Substitutions in a minibinder for a Lactobacillus PRD domain-containing protein

The target, a PRD domain-containing protein from Lactobacillus: MQITNLISGIISIIQFQYKLTLDTNSFNYSRFITHLRILLVRLLRNHPNPNQKLDPSLLSFMKIKYNKAYDTAERIATYLHSKMGWTLDSDDKFYLVLHIFRVTSRQEK

The starting binder, 72 residues long: SVEEIIEILERIFLALMFLLLDLNEQLFRIEGSDDSEDRRRRIQPIIRIVQELLREIIKAIVKLQEEMEAEQ

Modelled complex:
Amino acid sequence: MQITNLISGIISIIQFQYKLTLDTNSFNYSRFITHLRILLVRLLRNHPNPNQKLDPSLLSFMKIKYNKAYDTAERIATYLHSKMGWTLDSDDKFYLVLHIFRVTSRQEK
Amino acid sequence: SVEEIIEILERIFLALMFLLLDLNEQLFRIEGSDDSEDRRRRIQPIIRIVQELLREIIKAIVKLQEEMEAEQ
Repeated sequence: MQITNLISGIISIIQFQYKLTLDTNSFNYSRFITHLRILLVRLLRNHPNPNQKLDPSLLSFMKIKYNKAYDTAERIATYLHSKMGWTLDSDDKFYLVLHIFRVTSRQEK
Repeated sequence: SVEEIIEILERIFLALMFLLLDLNEQLFRIEGSDDSEDRRRRIQPIIRIVQELLREIIKAIVKLQEEMEAEQ
């Protein structure tokens, strides 16, 4: 399935950037996969993001404070654009950065 | 100390960021339920308040960091 292949690519990008293997049995991994499915289905159907727009300054601050997660999200955005022509908006990037940070962080347990 | 205050603010910032993530996820889970409009009415104002708190925390952190640098 096309969505499953895209998710596999996203996971590979994260594992490469962090030099780790994600724990597929963890709660945070399961929540991340659910988030990705919702995001990718919405993008495939060309539906707008239905939620209230976030303040752009939040994403800007995250770029400074959580740089590695932000850079990884940008690589994922480039990957999705290359494969599908999709452009992630700043809200999509914001939540993606948070999920990457949480799934790769040891303290979130 | 100023350093300790900044650390506390940063921990609160992170907790609020994850609260925002959870609130956003709740909006996606309620599609099609009888409670969906009521839950959306309750959650969206909370999201707005959390964003305002995050903005104020960012301003506080930046101001304290600038005060520390000015003392050098």

The binder's first helix lies across target Phe94, Tyr95, Leu98 and Phe101, a largely hydrophobic surface bordered by positively charged Arg31, Lys65 and Arg102. Its second helix meets target Leu54, Asp55, Leu58 and Phe61. Every structure and binding effect here is computed rather than measured. Each mutant is made from the working design, the best so far, and compared with it. Substitutions are always in the binder.

1. Does asparagine in place of Phe18, with histidine in place of Glu31, make a weaker or stronger partner? Prediction: Weaker. Asn18 hydrogen-bonds to target Arg102 but gives up the ring's packing against target Leu98 and Phe101, possibly a poor trade. Binder position 31 makes no lasting contact either way.

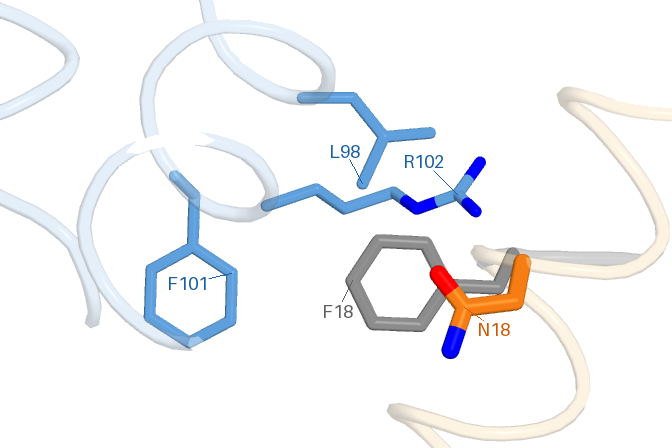
Asparagine (orange) in place of Phe18 (gray), with target Leu98, Phe101 and Arg102 (blue). Only one of the repeated predictions is pictured each time, with dashes for its possible hydrogen bonds; the text counts only contacts that most of the models share.

2. Verdict on valine in place of Leu20 and lysine in place of Glu25? Prediction: Neutral. Valine loses target Phe94 and only grazes target Leu54. Lysine forfeits the salt bridge to target Arg31 but hydrogen-bonds to target His35, which may compensate.

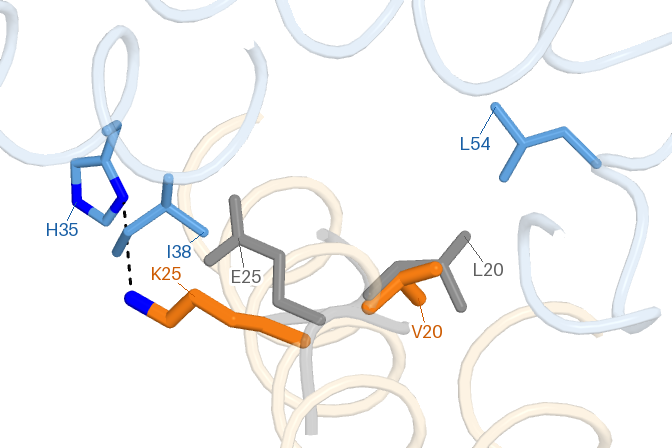
Binder Lys25 and Val20 near target His35, Ile38 and Leu54, with the old binder overlaid.

3. What is the net effect of histidine in place of Phe18, phenylalanine in place of Leu21 and methionine in place of Gln51? Prediction: A large loss in binding. No reliable bound arrangement emerges. Binder Phe18 and Leu21 ordinarily share target Leu98, so disturbed packing there is plausible, though no substitution is isolated.

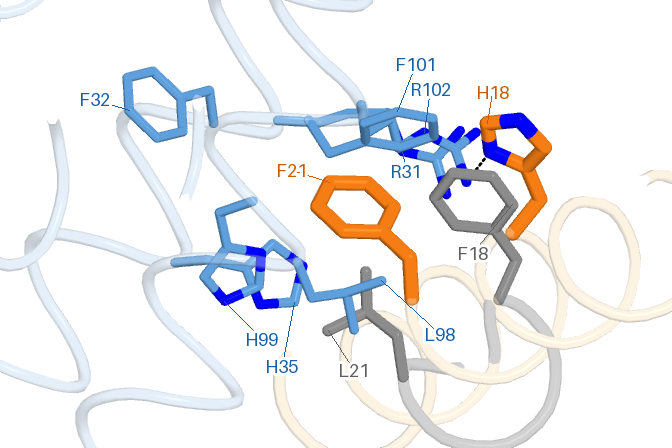
Binder Phe21 and His18, with target residues including Leu98, His99 and Phe101.

4. Is the mutant with valine in place of Leu21 and histidine in place of Leu54 a weaker or stronger partner? Prediction: Much weaker. Its placement on the target is uncertain. The shorter valine may fail to fill the space Leu21 occupies among target Tyr95, Leu98 and His99.

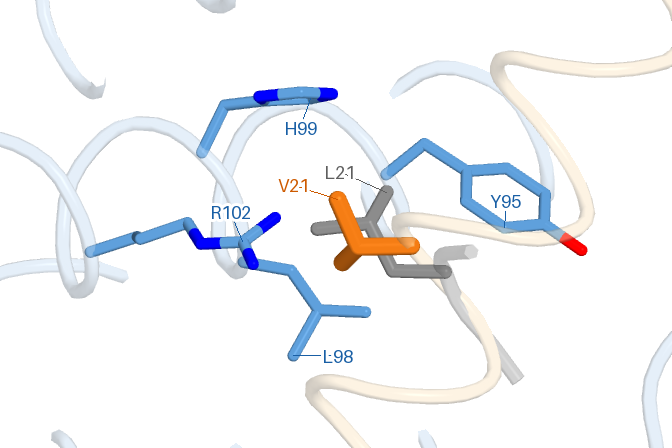
Valine in place of Leu21, with target Tyr95, Leu98, His99 and Arg102.

5. Verdict on phenylalanine in place of Glu10, proline in place of Glu25 and threonine in place of Ile61? Prediction: Detrimental. The glutamates' salt bridges to target Lys65 and Arg31 vanish, the binder shifts, and its Phe28 leaves target Ile38 and Pro50. Proline may also distort the helix.

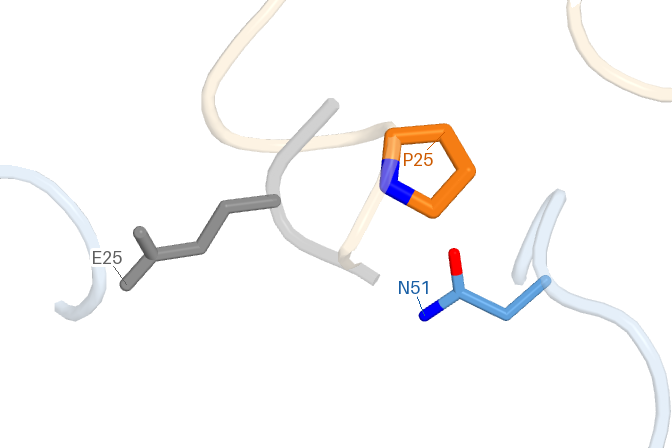
Proline in place of Glu25 near target Asn51, with the old binder overlaid.

6. What follows from tyrosine in place of Arg29, histidine in place of Leu54 and valine in place of Ile58? Prediction: A net loss in binding. A like charge near target Arg31 disappears, and contacts with target Leu58 and Phe61 persist. Polar histidine and smaller valine may simply suit that hydrophobic patch less well.

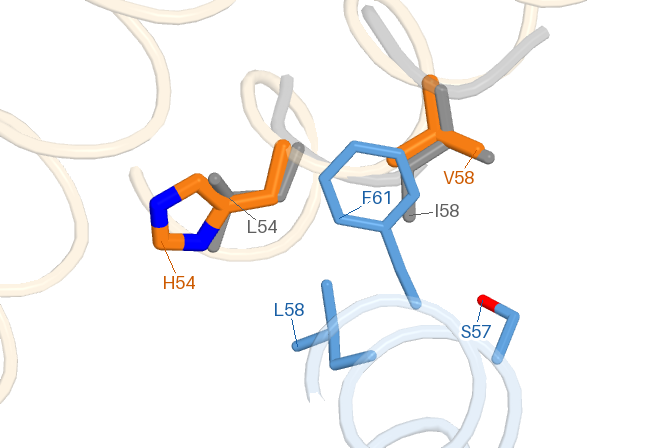
Binder Val58 and His54, with target Ser57, Leu58 and Phe61.

7. Does arginine in place of Glu25, with histidine in place of Gln44, weaken or strengthen binding? Prediction: It weakens it. A positive charge now sits near target Arg31 instead of a salt-bridge partner, suggesting repulsion. Binder position 44 only brushes target Gln52 in either form.

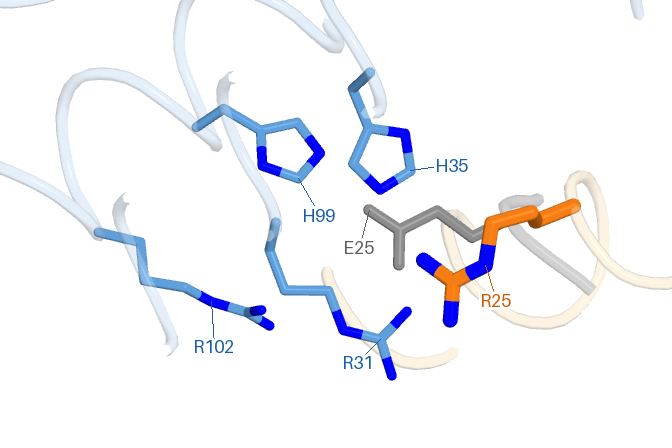
Arginine in place of Glu25, with target Arg31, His35, His99 and Arg102.

8. Verdict on phenylalanine in place of Leu14 and valine in place of Phe18? Prediction: Detrimental. Phe14 keeps leucine's partners, target Tyr66 and Phe101, while Val18 reaches only target Arg102. Valine's branching near the backbone suits helices poorly, which may contribute.

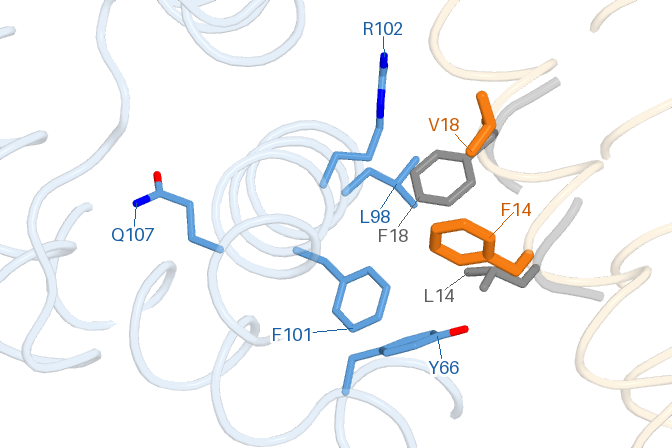
Binder Phe14 and Val18, with target Tyr66, Leu98, Phe101 and Arg102.

9. What is the net effect of tyrosine in place of Phe18 and isoleucine in place of Leu54? Prediction: Essentially none. Tyrosine still covers target Leu98, Phe101 and Arg102, and isoleucine still meets target Leu58, as expected of conservative substitutions.

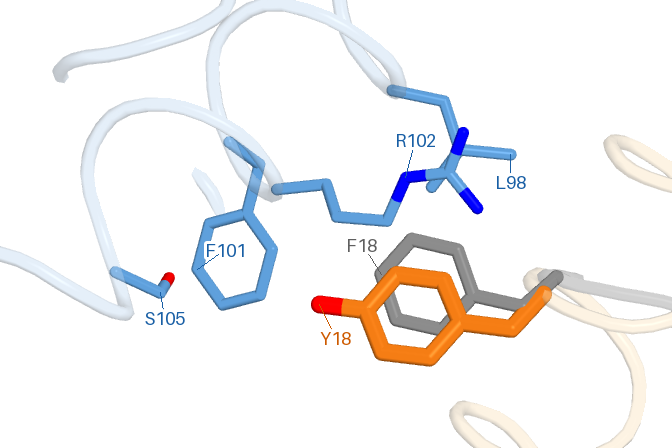
Tyrosine in place of Phe18, with target Leu98, Phe101 and Arg102.

10. Weaker or stronger, with arginine in place of Leu27 and lysine in place of Ile58? Prediction: Apparently neither. Arginine stays against target Asn51 and hydrogen-bonds to it, while lysine keeps target Phe61 and bonds to target Ser57. Their long carbon stems may stand in for the old hydrophobic side chains.

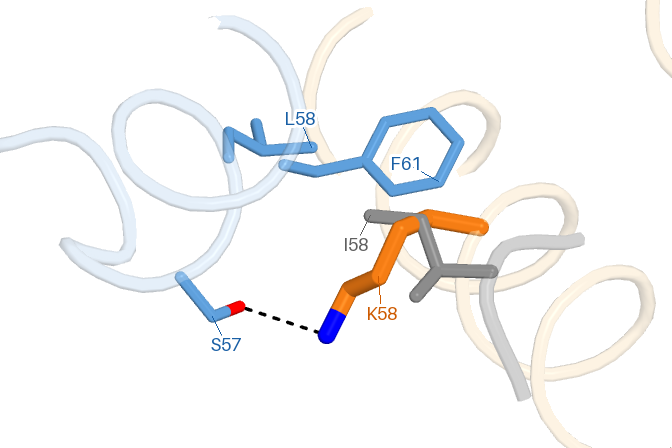
Lysine in place of Ile58, with target Ser57, Leu58 and Phe61.

11. Verdict on leucine in place of Phe18 and glutamine in place of Leu20? Prediction: Neutral. Leu18 retains only target Arg102, so the ring's wider contacts appear dispensable here. Gln20 loses target Leu54 but keeps target Phe94 and hydrogen-bonds to target Tyr95, perhaps offsetting the losses.

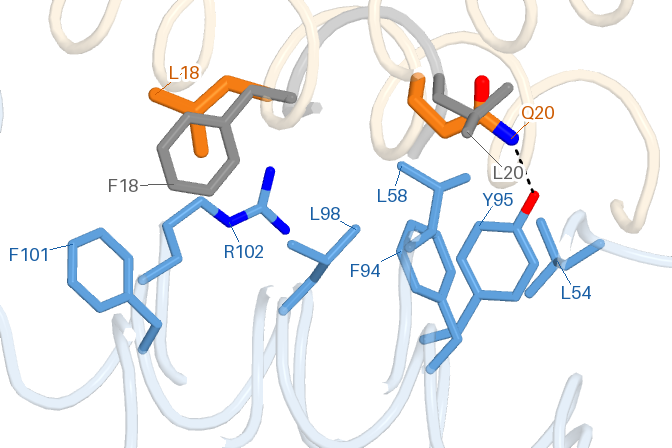
Binder Gln20 and Leu18, with target residues including Phe94, Tyr95 and Arg102.

12. What comes of tryptophan in place of Phe18, phenylalanine in place of Leu20 and lysine in place of Arg48? Prediction: A net loss in binding. Trp18 misses target Leu98, Phe20 trades target Phe94 for Tyr95, and Lys48 loses a faint touch on target Gln52. The bulkier rings may fit poorly.

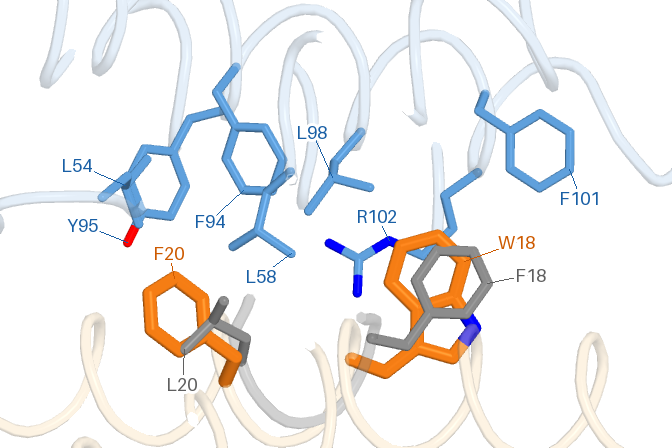
Binder Phe20 and Trp18, with target residues including Phe94, Tyr95 and Leu98.

13. Is binding weaker or stronger with asparagine in place of Phe18 and glutamine in place of both Asp22 and Glu25? Prediction: Weaker. The neutral glutamines cannot keep the salt bridges to target Arg31, and Asn18 again holds only target Arg102. Either loss could be responsible.

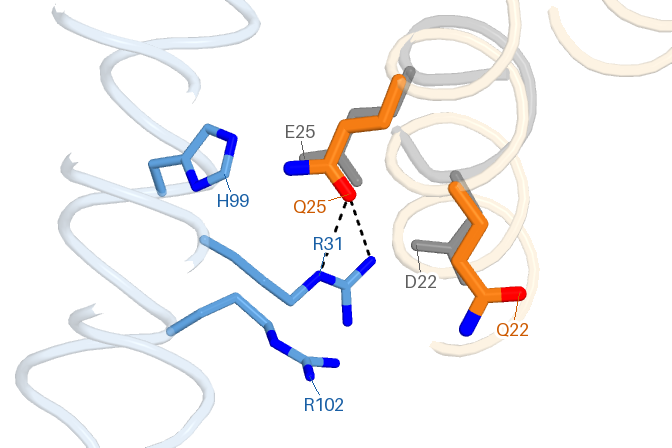
Binder Gln25 and Gln22, with target Arg31, His99 and Arg102.

14. Verdict on glycine in place of Leu20, asparagine in place of Glu25 and tryptophan in place of Phe28? Prediction: Detrimental. Tryptophan adds contact with target Arg42, but glycine abandons target Leu54 and Phe94, and asparagine exchanges the bridge to target Arg31 for packing against target Ile38. Glycine may also loosen the helix.

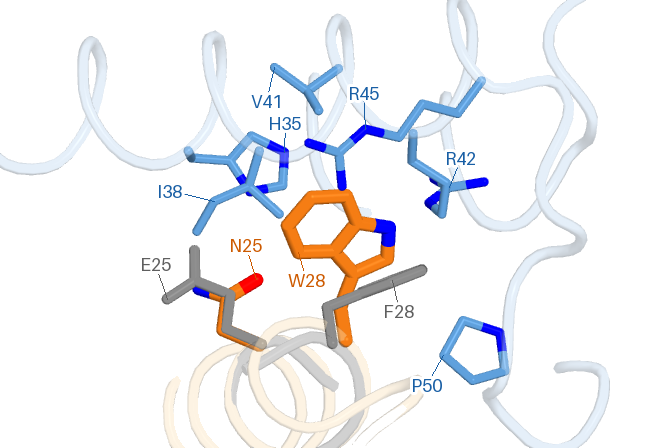
Binder Trp28 and Asn25 near target Ile38, Arg42 and Pro50, with the old binder overlaid.

15. What is the net effect of glutamine in place of Glu10, leucine in place of Phe18 and glutamine in place of Leu21? Prediction: A large loss in binding. The complex is too uncertain to read contacts from. Mutant 11 tolerates Leu18, so suspicion falls on the lost charge beside target Lys65 and, given mutants 3 and 4, especially on losing binder Leu21.

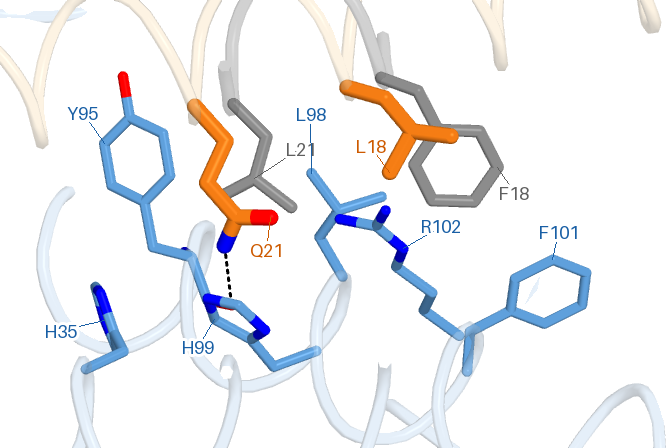
Binder Gln21 and Leu18, with target residues including Tyr95, Leu98 and His99.

16. Does aspartate in place of Glu25, with tyrosine in place of Arg40, make a weaker or stronger partner? Prediction: Neither, it appears. Aspartate preserves the bridge to target Arg31 without the hydrogen bond to target His99. Tyrosine newly rests against target Pro50 and bonds to its backbone, for no evident net benefit.

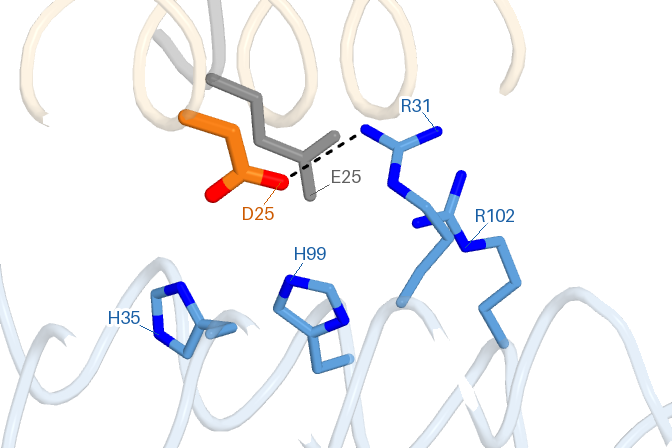
Aspartate in place of Glu25, with target Arg31, His35, His99 and Arg102.

17. Verdict on glutamine in place of Leu19 and alanine in place of Leu54? Prediction: Greatly beneficial, and this mutant replaces the starting binder as the working design. Position 19 has no steady contact before or after, and alanine only skims target Leu58. Yet binder Phe13, Ile58 and Ile61 gain packing against target Met62, Leu58 and Phe61, respectively. Alanine may let its neighbours settle closer, while glutamine may suit an exposed position; their contributions cannot be separated.

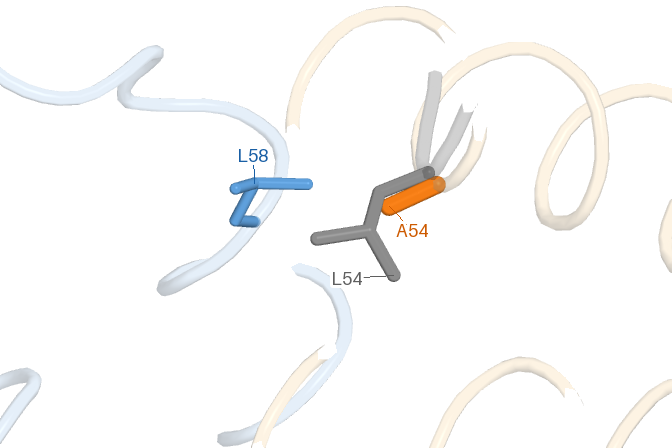
Alanine in place of binder Leu54, with target Leu58.

18. What results from aspartate in place of Asn24, methionine in place of Leu27 and arginine in place of Glu31? Prediction: No net effect, so the working design stands. Asp24 keeps target Tyr95 but loses the hydrogen bond to target Asn51, against which Met27 packs as leucine does. The new arginine scarcely reaches target Ile38.

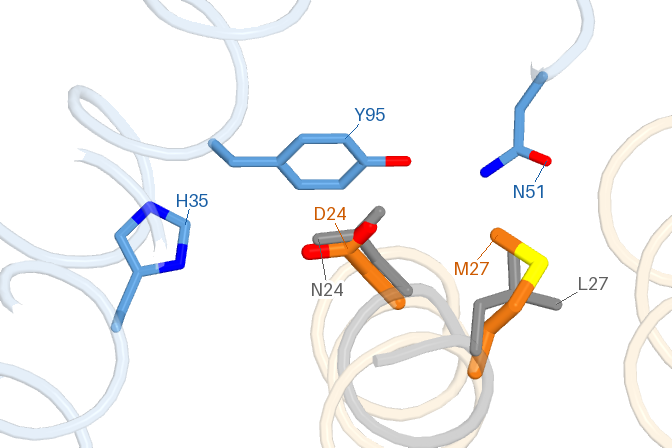
Binder Asp24 and Met27, with target His35, Asn51 and Tyr95.

19. Weaker or stronger, with glutamine in place of Leu14, aspartate in place of Gln51 and tryptophan in place of Ile61? Prediction: Stronger, and all three substitutions carry forward. Gln14 keeps target Phe101 but loses Tyr66. Asp51 loses target Leu58 while retaining target Leu54 and the hydrogen bond to the target's Asp55 backbone. Tryptophan may offer target Phe61 a broader surface than isoleucine, but the contacts do not clearly explain the gain.

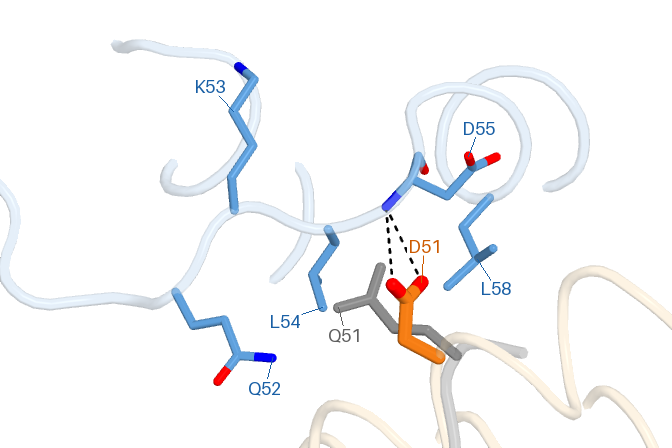
Aspartate in place of Gln51, with target residues including Leu54, Asp55 and Leu58.

The best design overall is mutant 19, predicted to bind far better than the start: SVEEIIEILERIFQALMFQLLDLNEQLFRIEGSDDSEDRRRRIQPIIRIVDELAREIIKAWVKLQEEMEAEQ

It carries Gln14, Gln19, Asp51, Ala54 and Trp61, and its interface is modelled with confidence.

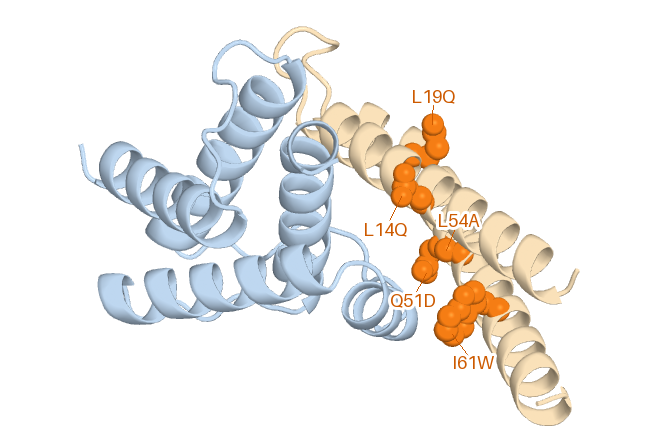
The final complex, with the target pale blue, the binder pale orange and the substituted side chains as orange spheres.

What, then, does this target want? On the binder's first helix, the predictions favor leucine at 21, against target Leu98 and His99. Every mutant replacing it fares far worse, although none changes it alone. Binder position 18 accepts phenylalanine, tyrosine or, in one pairing, leucine, while Phe13, Met17, Leu20 and Phe28 extend the hydrophobic face. Acidic side chains at binder positions 10, 22 and 25 complement target Lys65, Arg31 and Arg102, though lysine at 25 is tolerated in one mutant.

On the second helix, the predictions favor a small residue at 54 with hydrophobic Ile58 and Trp61 over target Leu58 and Phe61, and a hydrogen-bonding side chain at 51 for the target's Asp55 backbone. These gains come in combination with binder Gln14 and Gln19. The predictions argue against mutants carrying asparagine, histidine, valine or tryptophan at binder position 18, glycine or phenylalanine at 20, arginine, proline or a neutral amide at 25, or histidine at 54.